Side-chain swaps in a nanobody against a glutaredoxin-like protein

The site on this glutaredoxin-like protein from Actinomycetes posed a mixed chemical problem. Nonpolar proline, leucine and valine side chains lay among acidic loops and a few basic residues, so a binder had to cover hydrophobic surface without leaving buried polar groups unpaired.

Target sequence: MTDDQDGVVVYWRPMCTFCMKLLTQLRFTDLPYRKVNIWRDPEAAAFVRSVADGNETVPTVTVAGHAMVNPSRKELLAAVREHAPHLLV

Starting nanobody (VHH) sequence: EVQLVESGGGLVQPGGSLTLSCAASGFTVSSYRMAWYRQAPGKKRELVAGIKKKGKTLYMDSVKGRFTISRDNAKNSVYLQMNSLRAEDTAVYYCARGNVDYYRGIITFDSWGQGTLVTVSS

The predicted pose of the binder on its target:
């Protein structure tokens, strides 16, 4: 019933300092998430361009399909509370 | 076999209180994330409260300050204390067992009780 796909996806690339900062911060939380390397996934790169004004700006994060470009940890967790609060259980 | 059995629902006046119980068998409640969900007629099932393996609790804003989730490991049970009940709390309440899949970035609620009805009416 609640096995929907309301998850967190972090779009990232190698050598992205802001990506590494965010991912490191998330390791110290219990938040489940998945990461997608846009350099190895052309469809993911296209998705990022569609939400970042045509740029491949990373990190880009979706929470239950709601996209955020370069969010802080605080902004990301607030989005989780709003759109996928079950991930905080 | 994993089973979750809710009890304690009933008819109550606004402002009243109820305690829901969820008796678990086939697994240890302290080894899983446990949650209460509710479903009002014609609405989607929604999260109410949760409790982590180590006991940290979570509440949705609509119930924070009025509801308390707790766990009794000796009885292998989870409870929902509901105070200051309102008409909008009327729903079937479900206990659920959750697992975190960090690889897929999701939580799967793989076991559910049959539900217990709470009716709040003047």
């Amino acid at each position: 019933m609640t096995d929907d796909q309301d998850g967190v996806v972090v779009y990232w690339r190698p050598m992205c300092t802001f990506c590494m900062k965010l991912l490191t911060q998330l390791r110290f939380t219990d938040l489940p998430y998945r990461k997608v390397n846009i350099w190895r996934d052309p469809e993911a790169a296209a998705f990022v361009r569609s939400v970042a004004d045509g740029n491949e700006t990373v990190p880009t994060v979706t929470v239950a399909g709601h996209a955020m470009v370069n969010p802080s940890r605080k902004e990301l967790l607030a989005a989780v509370r709003e759109h996928a609060p079950h991930l905080l259980v | 076999e994993v089973q979750l059995v809710e009890s304690g629902g009933g008819l109550v006046q606004p402002g009243g209180s109820l305690t829901l119980s969820c008796a678990a068998s086939g697994f240890t409640v302290s080894s899983y994330r446990m949650a209460w969900y509710r479903q009002a007629p014609g609405k989607k099932r929604e999260l109410v409260a949760g409790i982590k393996k180590k006991g940290k609790t979570l509440y949705m804003d609509s119930v924070k300050g009025r509801f308390t989730i707790s766990r009794d490991n000796a009885k292998n049970s989870v409870y929902l204390q509901m105070n200051s009940l309102r008409a909008e709390d009327t729903a079937v309440y479900y206990c659920a067992r959750g697992n975190v899949d960090y690889y897929r970035g999701i939580i799967t609620f793989d076991s559910w009780g049959q539900g217990t009805l709470v009716t709040v009416s003047s």

All structures were predicted, and each outcome came from comparing modelled interfaces rather than from measurement. Residues were numbered sequentially along each chain, not by an antibody scheme. Every swap was made in the binder's recognition loops (CDR1 to CDR3), and each mutant was compared with the parent sequence, meaning the best design up to that point.

1. The first mutant combined arginine 33 to glutamate, lysine 52 to arginine, aspartate 101 to asparagine and threonine 108 to asparagine. Binder Arg33 had hydrogen-bonded to the backbone of target Val89, Lys52 had formed a salt bridge with target Asp30, and both had rested against Val89. The other two had no steady contacts. The mutant came out behind in the prediction and could not be placed reliably. Charge reversal near Asp30 was a plausible cause, but was not tested alone.

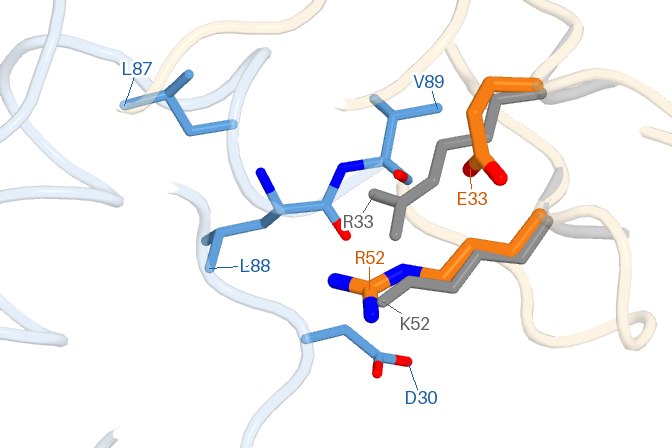
Lysine 52 to arginine and arginine 33 to glutamate are overlaid on the parent pose near target Asp30 and Val89, with old side chains gray, new ones orange and target residues blue. Here and below, any dashes link polar atoms that lie close in one sampled model; a bond that most other predictions lack is treated as absent in the text.

2. Four CDR3 swaps came together: tyrosine 102 to asparagine, tyrosine 103 to aspartate, isoleucine 107 to tryptophan and phenylalanine 109 to serine. On the target, Tyr102 had covered Pro32, Tyr103 had grazed Arg34, Ile107 had met His86 and Leu87, and Phe109 had met His86. The result was a predicted loss. No dependable pose emerged, perhaps because three aromatic rings gave way to small polar groups.

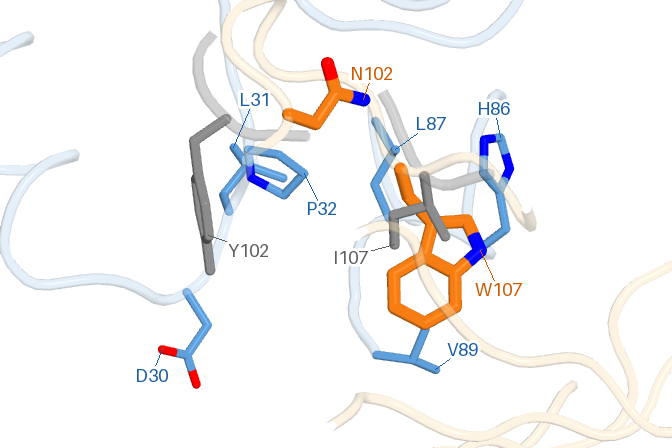
Isoleucine 107 to tryptophan and tyrosine 102 to asparagine appear with target Pro32, His86 and Leu87.

3. This mutant carried arginine 33 to phenylalanine, tyrosine 102 to arginine, isoleucine 107 to tyrosine and phenylalanine 109 to threonine. Between them, the old residues had contacted target Pro32, His86, Leu87 and Val89. The prediction put it behind the parent sequence. Its placement was uncertain, and although disturbed nonpolar packing seemed likely, no one swap could be blamed.

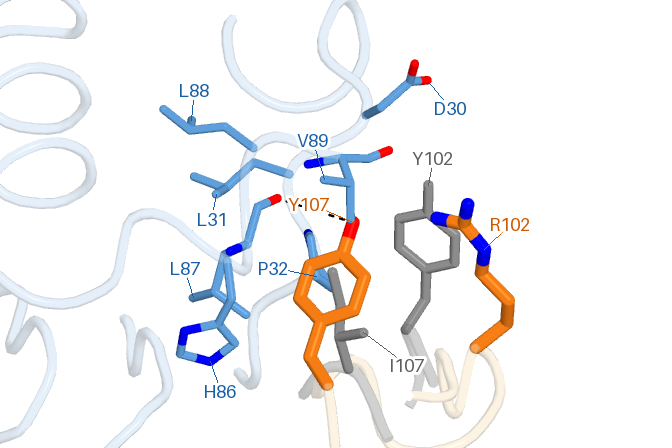
Isoleucine 107 to tyrosine and tyrosine 102 to arginine appear with target Pro32, His86 and Leu87.

4. Tyrosine 102 to isoleucine, made alone, replaced the ring lying against target Pro32. The mutant came out level in the prediction and was not kept. Ile102 only brushed target Tyr33, and binder Val100 lost its own contact with Pro32, suggesting that this packing contributed little at this stage.

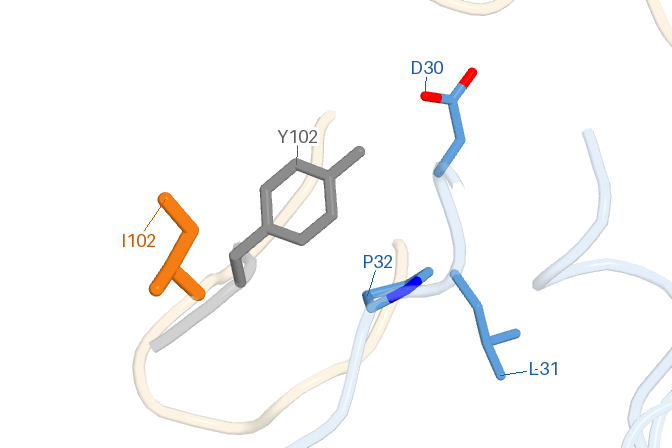
Tyrosine 102 to isoleucine is shown beside target Asp30, Leu31 and Pro32.

5. The swaps were arginine 33 to threonine, leucine 58 to isoleucine, glycine 105 to lysine and isoleucine 107 to phenylalanine. Arg33, Leu58 and Ile107 had together contacted target His86 through Val89, while Gly105 had skimmed target residues including Val8, Pro32 and Arg34. A predicted loss followed, with no trustworthy pose. Crowding by the lysine and removal of the arginine's hydrogen bond were both possible causes.

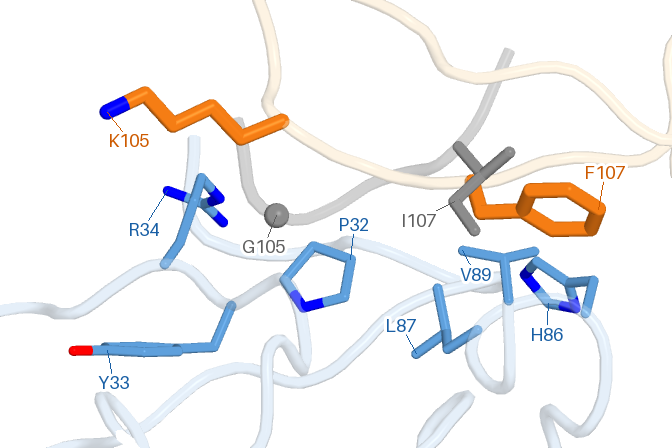
Isoleucine 107 to phenylalanine and glycine 105 to lysine appear with target Pro32, Arg34, His86 and Leu87.

6. Arginine 33 to tyrosine altered only the CDR1 residue bonded to the backbone of target Val89. This mutant fell behind in the prediction, and its contacts could not be assigned. A neutral, rigid phenol probably could not reproduce arginine's charge and hydrogen-bond geometry at the end of the target chain.

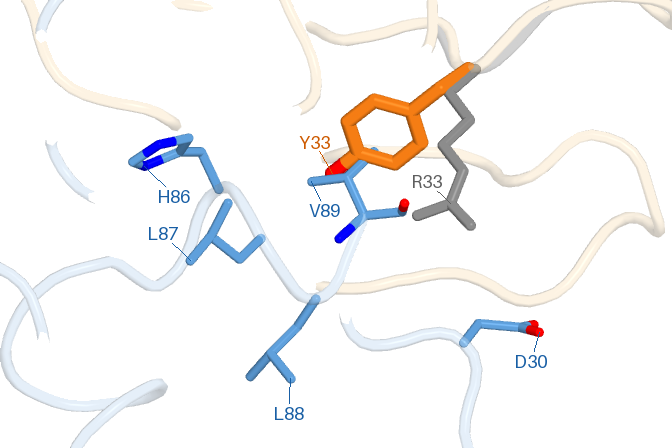
Arginine 33 to tyrosine is overlaid on the parent pose near target Asp30 and Val89.

7. Isoleucine 107 to proline replaced the side chain seated against target His86 and Leu87. The swap brought a predicted loss and left the pose unresolved. Proline is also nonpolar, but its shorter reach and constrained backbone may have distorted this part of CDR3.

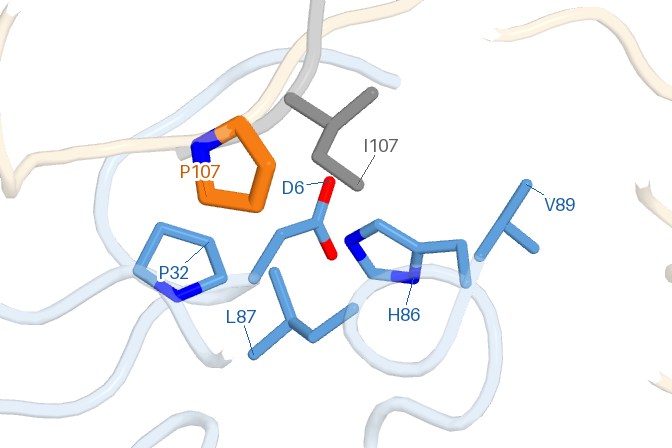
Isoleucine 107 to proline is shown with target Pro32, His86 and Leu87.

8. Isoleucine 106 to arginine put a charge where the binder had lightly touched target Asp3, Pro32 and Leu87. The prediction was essentially unchanged, and the parent sequence was retained. Without a reliable pose, there was no evidence that the arginine paired with a nearby aspartate.

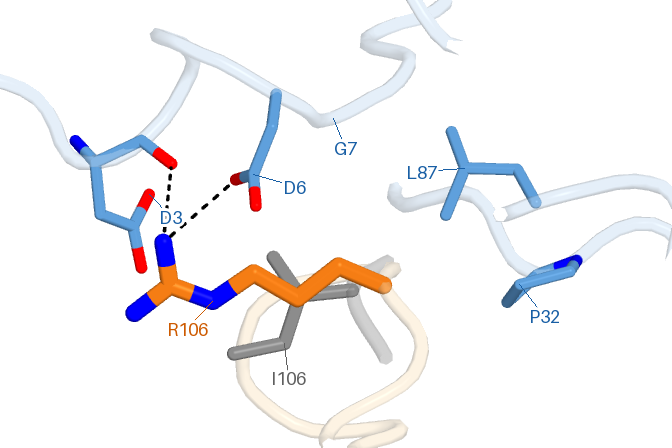
Isoleucine 106 to arginine is shown with target Asp3, Asp6, Pro32 and Leu87.

9. This mutant joined lysine 52 to asparagine and leucine 58 to valine in CDR2 with arginine 104 to tyrosine and isoleucine 106 to asparagine in CDR3. Lys52 had paired with target Asp30, Leu58 had lain on target Leu88 and Val89, Arg104 had grazed target Arg34, and Ile106 had made only glancing contacts. The mutant came out ahead in the prediction and became the parent sequence. Asn106 hydrogen-bonded to target His86 and the Asp3 backbone and leaned on Asp6, while Tyr104 met target Asp4. Val58 preserved the leucine's contacts. Asn52 scarcely reached the target, but binder Lys54 took over the Asp30 salt bridge; binder Tyr102 lost its packing against Pro32. Better pairing with the target's polar N-terminal loop may have explained the gain, although no swap was isolated.

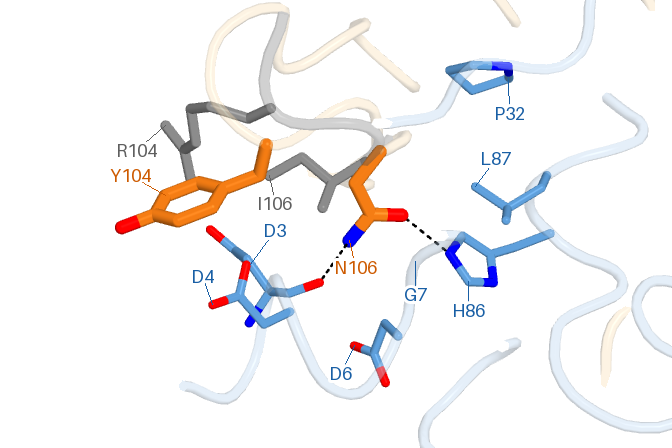
Isoleucine 106 to asparagine and arginine 104 to tyrosine appear with target Asp3, Asp4, Asp6 and His86.

10. Phenylalanine 109 to tyrosine added a hydroxyl to the ring that now touched target His86 and Val89. The predicted loss was large. No credible pose remained, possibly because the hydroxyl found neither room nor a hydrogen-bond partner.

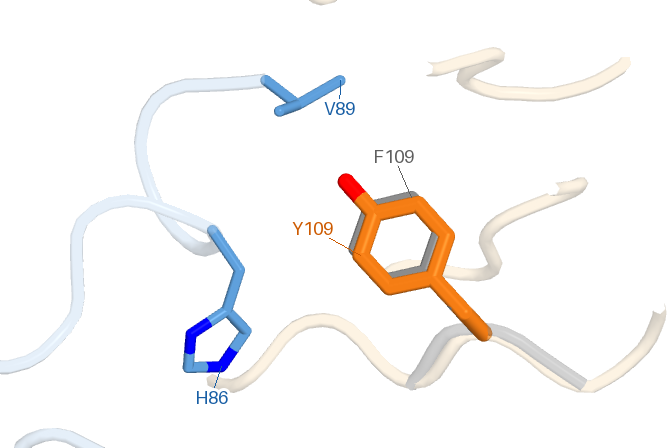
Phenylalanine 109 to tyrosine is overlaid on the parent pose beside target His86 and Val89.

11. Phenylalanine 109 to glutamine exchanged the same ring, next to target His86 and Val89, for a flexible amide. The mutant came out far behind in the prediction, with its position undetermined. Together with the tyrosine result, this suggested a preference for a wholly nonpolar side chain here.

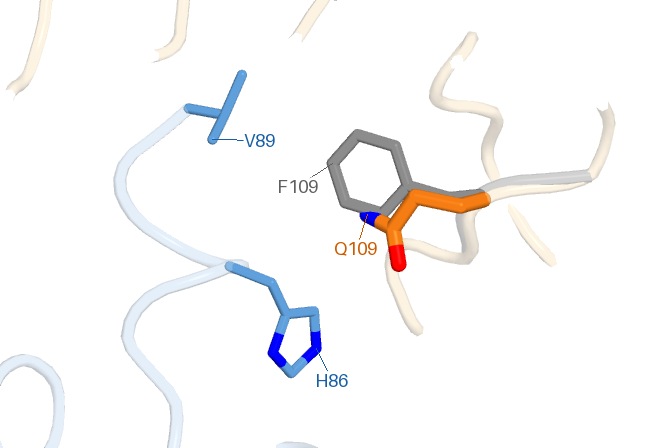
Phenylalanine 109 to glutamine is overlaid on the parent pose beside target His86 and Val89.

12. Asparagine 52 to leucine changed a residue in marginal contact with target Asp30 and Val89. A large predicted loss resulted, and the binder could not be positioned with confidence. Leucine is similar in size but lacks polar groups, so it may have been a poor neighbor for the Asp30 carboxylate.

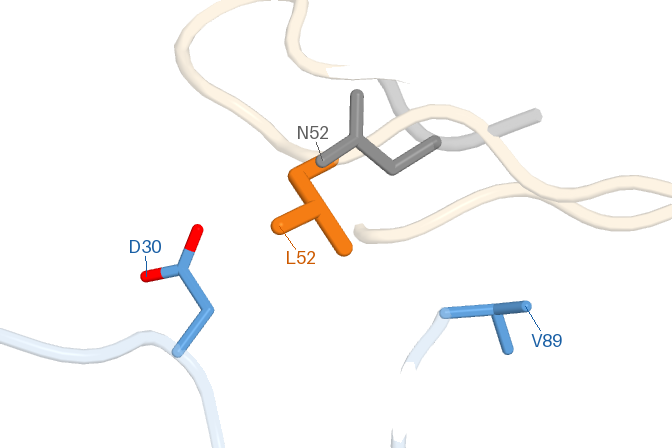
Asparagine 52 to leucine is shown with target Asp30 and Val89.

13. Lysine 53 to arginine conserved the charge of a CDR2 residue that had no persistent target contact. The mutant came out far ahead in the prediction and was carried forward as the parent sequence. Arg53 made no steady contact either, but CDR3 changed partners. Binder Tyr104 left target Asp4, gained packing and a hydrogen bond with Gln5, and formed a backbone-to-backbone hydrogen bond with Gly7. Binder Asn106 gave up its contacts with target Asp3 and Asp6. This arrangement may have fitted better, but the contacts did not explain how the swap produced it.

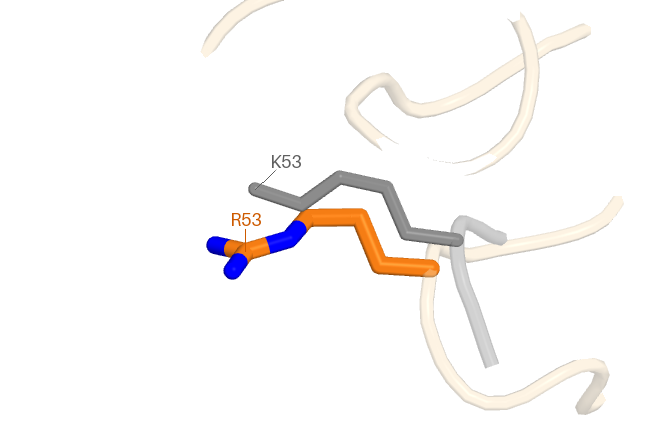
Lysine 53 to arginine is shown with no target residue close enough to draw.

14. The next swaps were arginine 33 to isoleucine, asparagine 52 to histidine, valine 100 to tryptophan and tyrosine 102 to tryptophan. In this parent sequence, Arg33 bonded to the backbones of target Asp30 and Val89, and Asn52 bonded to Asp30. Val100 sat on target Pro32, and Tyr102 brushed target Tyr33 and Arg34. The prediction showed a large loss, with no settled pose. Lost hydrogen bonds or the bulk of two tryptophans could have been responsible.

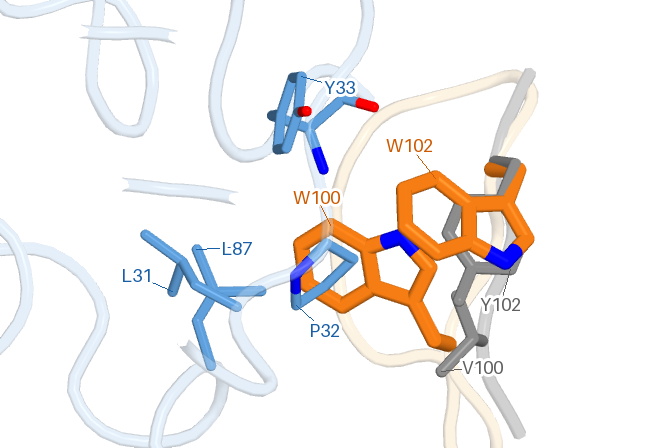
Tyrosine 102 to tryptophan and valine 100 to tryptophan are overlaid on the parent pose near target Pro32 and Tyr33.

15. Arginine 33 to lysine kept a positive charge on the residue bridging the backbones of target Asp30 and Val89. The mutant finished far behind in the prediction and lacked a reliable placement. Charge alone therefore seemed insufficient. Arginine's branched guanidinium can donate hydrogen bonds to well-separated acceptors, which lysine, like tyrosine earlier, probably could not match.

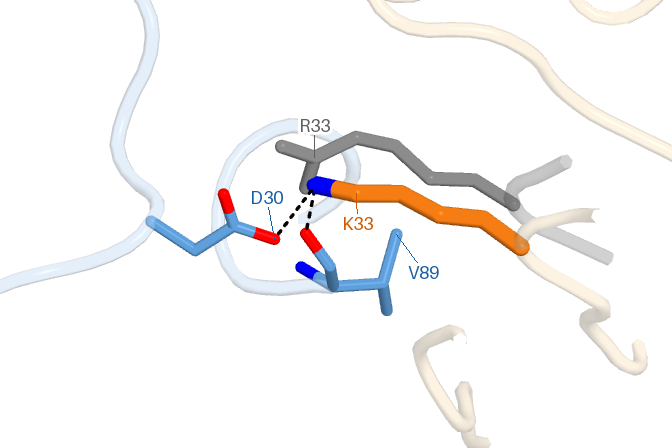
Arginine 33 to lysine is shown with target Asp30 and Val89.

16. Tyrosine 104 to asparagine shortened a residue that lay against target Asp3 and Gln5 and hydrogen-bonded to Gln5 and, through its backbone, Gly7. The outcome was a large predicted loss. Asn104 made only faint contact with target Arg34. Although asparagine has the same backbone groups, the ring was apparently needed to hold them beside Gly7.

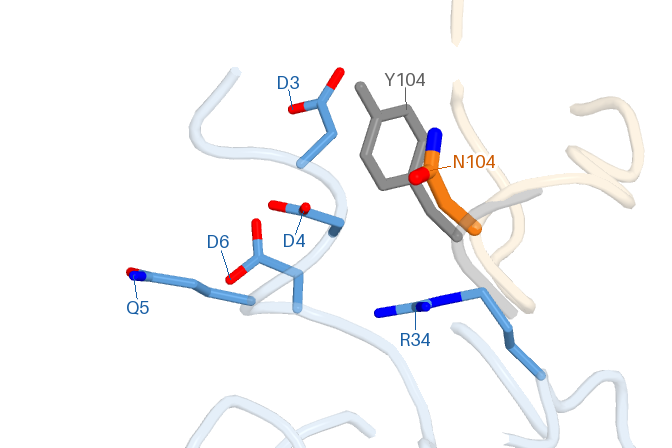
Tyrosine 104 to asparagine is shown with target Asp3, Gln5 and Arg34.

17. Isoleucine 107 to threonine changed the residue nestled among target Pro32, His86 and Leu87. The prediction placed this mutant far behind, without a clear pose. Threonine kept the branched shape but was smaller and more polar, and like proline it probably filled this space poorly.

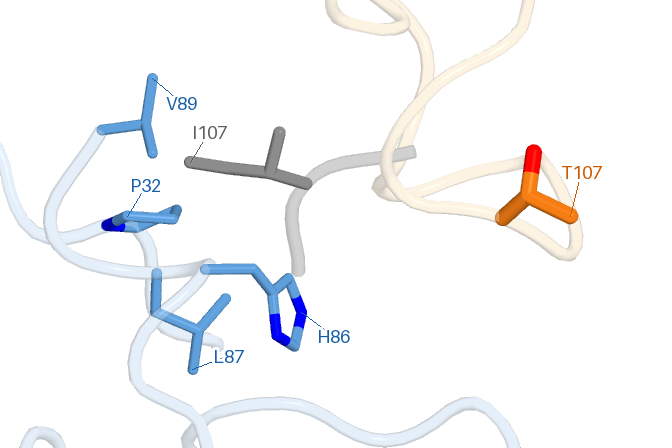
Isoleucine 107 to threonine is overlaid on the parent pose near target Pro32, His86 and Leu87.

18. Glycine 105 to isoleucine added a side chain where the binder's backbone hydrogen-bonded to that of target Val8. It gave a large predicted loss. Ile105 instead pressed against target Pro32 and Tyr33, and binder Asn106 gained a hydrogen bond to target Asp6, but Tyr104 lost its hold on target Gln5 and Gly7. The added bulk likely displaced the loop, and the new contacts did not appear to make up for the backbone pairing.

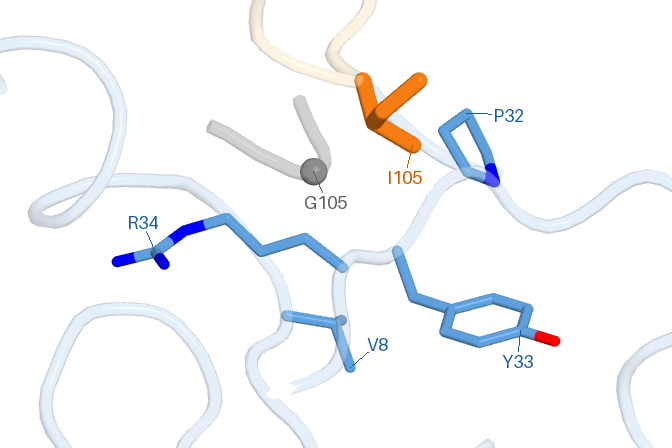
Glycine 105 to isoleucine is shown with target Val8, Pro32, Tyr33 and Arg34.

19. This mutant combined tyrosine 103 to arginine, tyrosine 104 to alanine, glycine 105 to alanine and phenylalanine 109 to asparagine. Tyr103 had grazed target Arg34, Tyr104 and Gly105 had paired with target Gly7 and Val8, and Phe109 had covered target His86 and Val89. It came out far behind in the prediction, and its contacts were indeterminate. The loss agreed with the single swaps at 104, 105 and 109, but could not be divided among the changes.

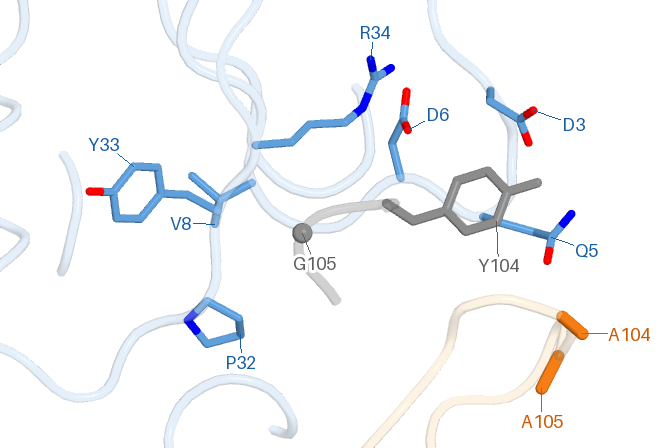
Tyrosine 104 to alanine and glycine 105 to alanine are overlaid on the parent pose near target Gln5, Val8 and Pro32.

The best design was mutant 13, which carried lysine 52 to asparagine, lysine 53 to arginine, leucine 58 to valine, arginine 104 to tyrosine and isoleucine 106 to asparagine. It came out far ahead of the starting nanobody in the prediction, and its interface was modelled with moderate confidence.

Final sequence: EVQLVESGGGLVQPGGSLTLSCAASGFTVSSYRMAWYRQAPGKKRELVAGINRKGKTVYMDSVKGRFTISRDNAKNSVYLQMNSLRAEDTAVYYCARGNVDYYYGNITFDSWGQGTLVTVSS

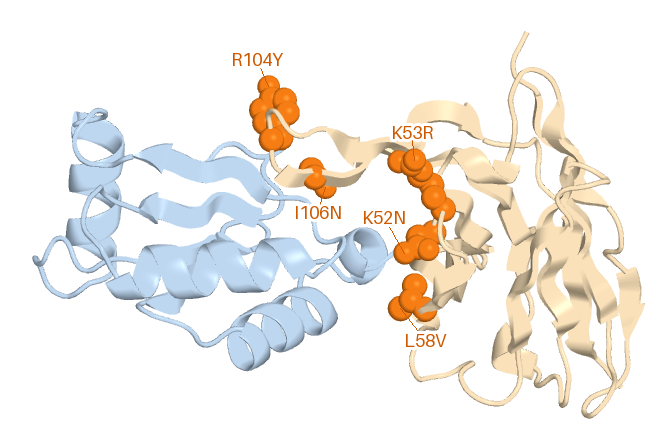
The whole final complex shows the target in pale blue and the binder in pale orange, with side chains that differ from the start as orange spheres.

Against this target, the predictions favored a CDR3 that paired backbone to backbone with target Gly7 and Val8. That arrangement used tyrosine at binder position 104 against target Gln5, glycine at 105 for close approach, and asparagine at 106 bonding to target His86 and the Gln5 backbone. On the patch formed by target Pro32 and Pro85 through Val89, they favored nonpolar Ile107 and Phe109, accompanied by binder Val58, Val100 and framework Leu47.

Around target Asp30, the favored partners were polar: binder Arg33 bridging the Asp30 and Val89 backbones, Asn52 supplying a hydrogen bond and Lys54 a salt bridge. Arginine was also preferred to lysine at binder position 53, for reasons the contacts left open. The predictions argued against replacing Arg33, even with lysine, and against leucine at 52, a small residue at 104, bulk at 105, proline or threonine at 107, and added polarity at 109.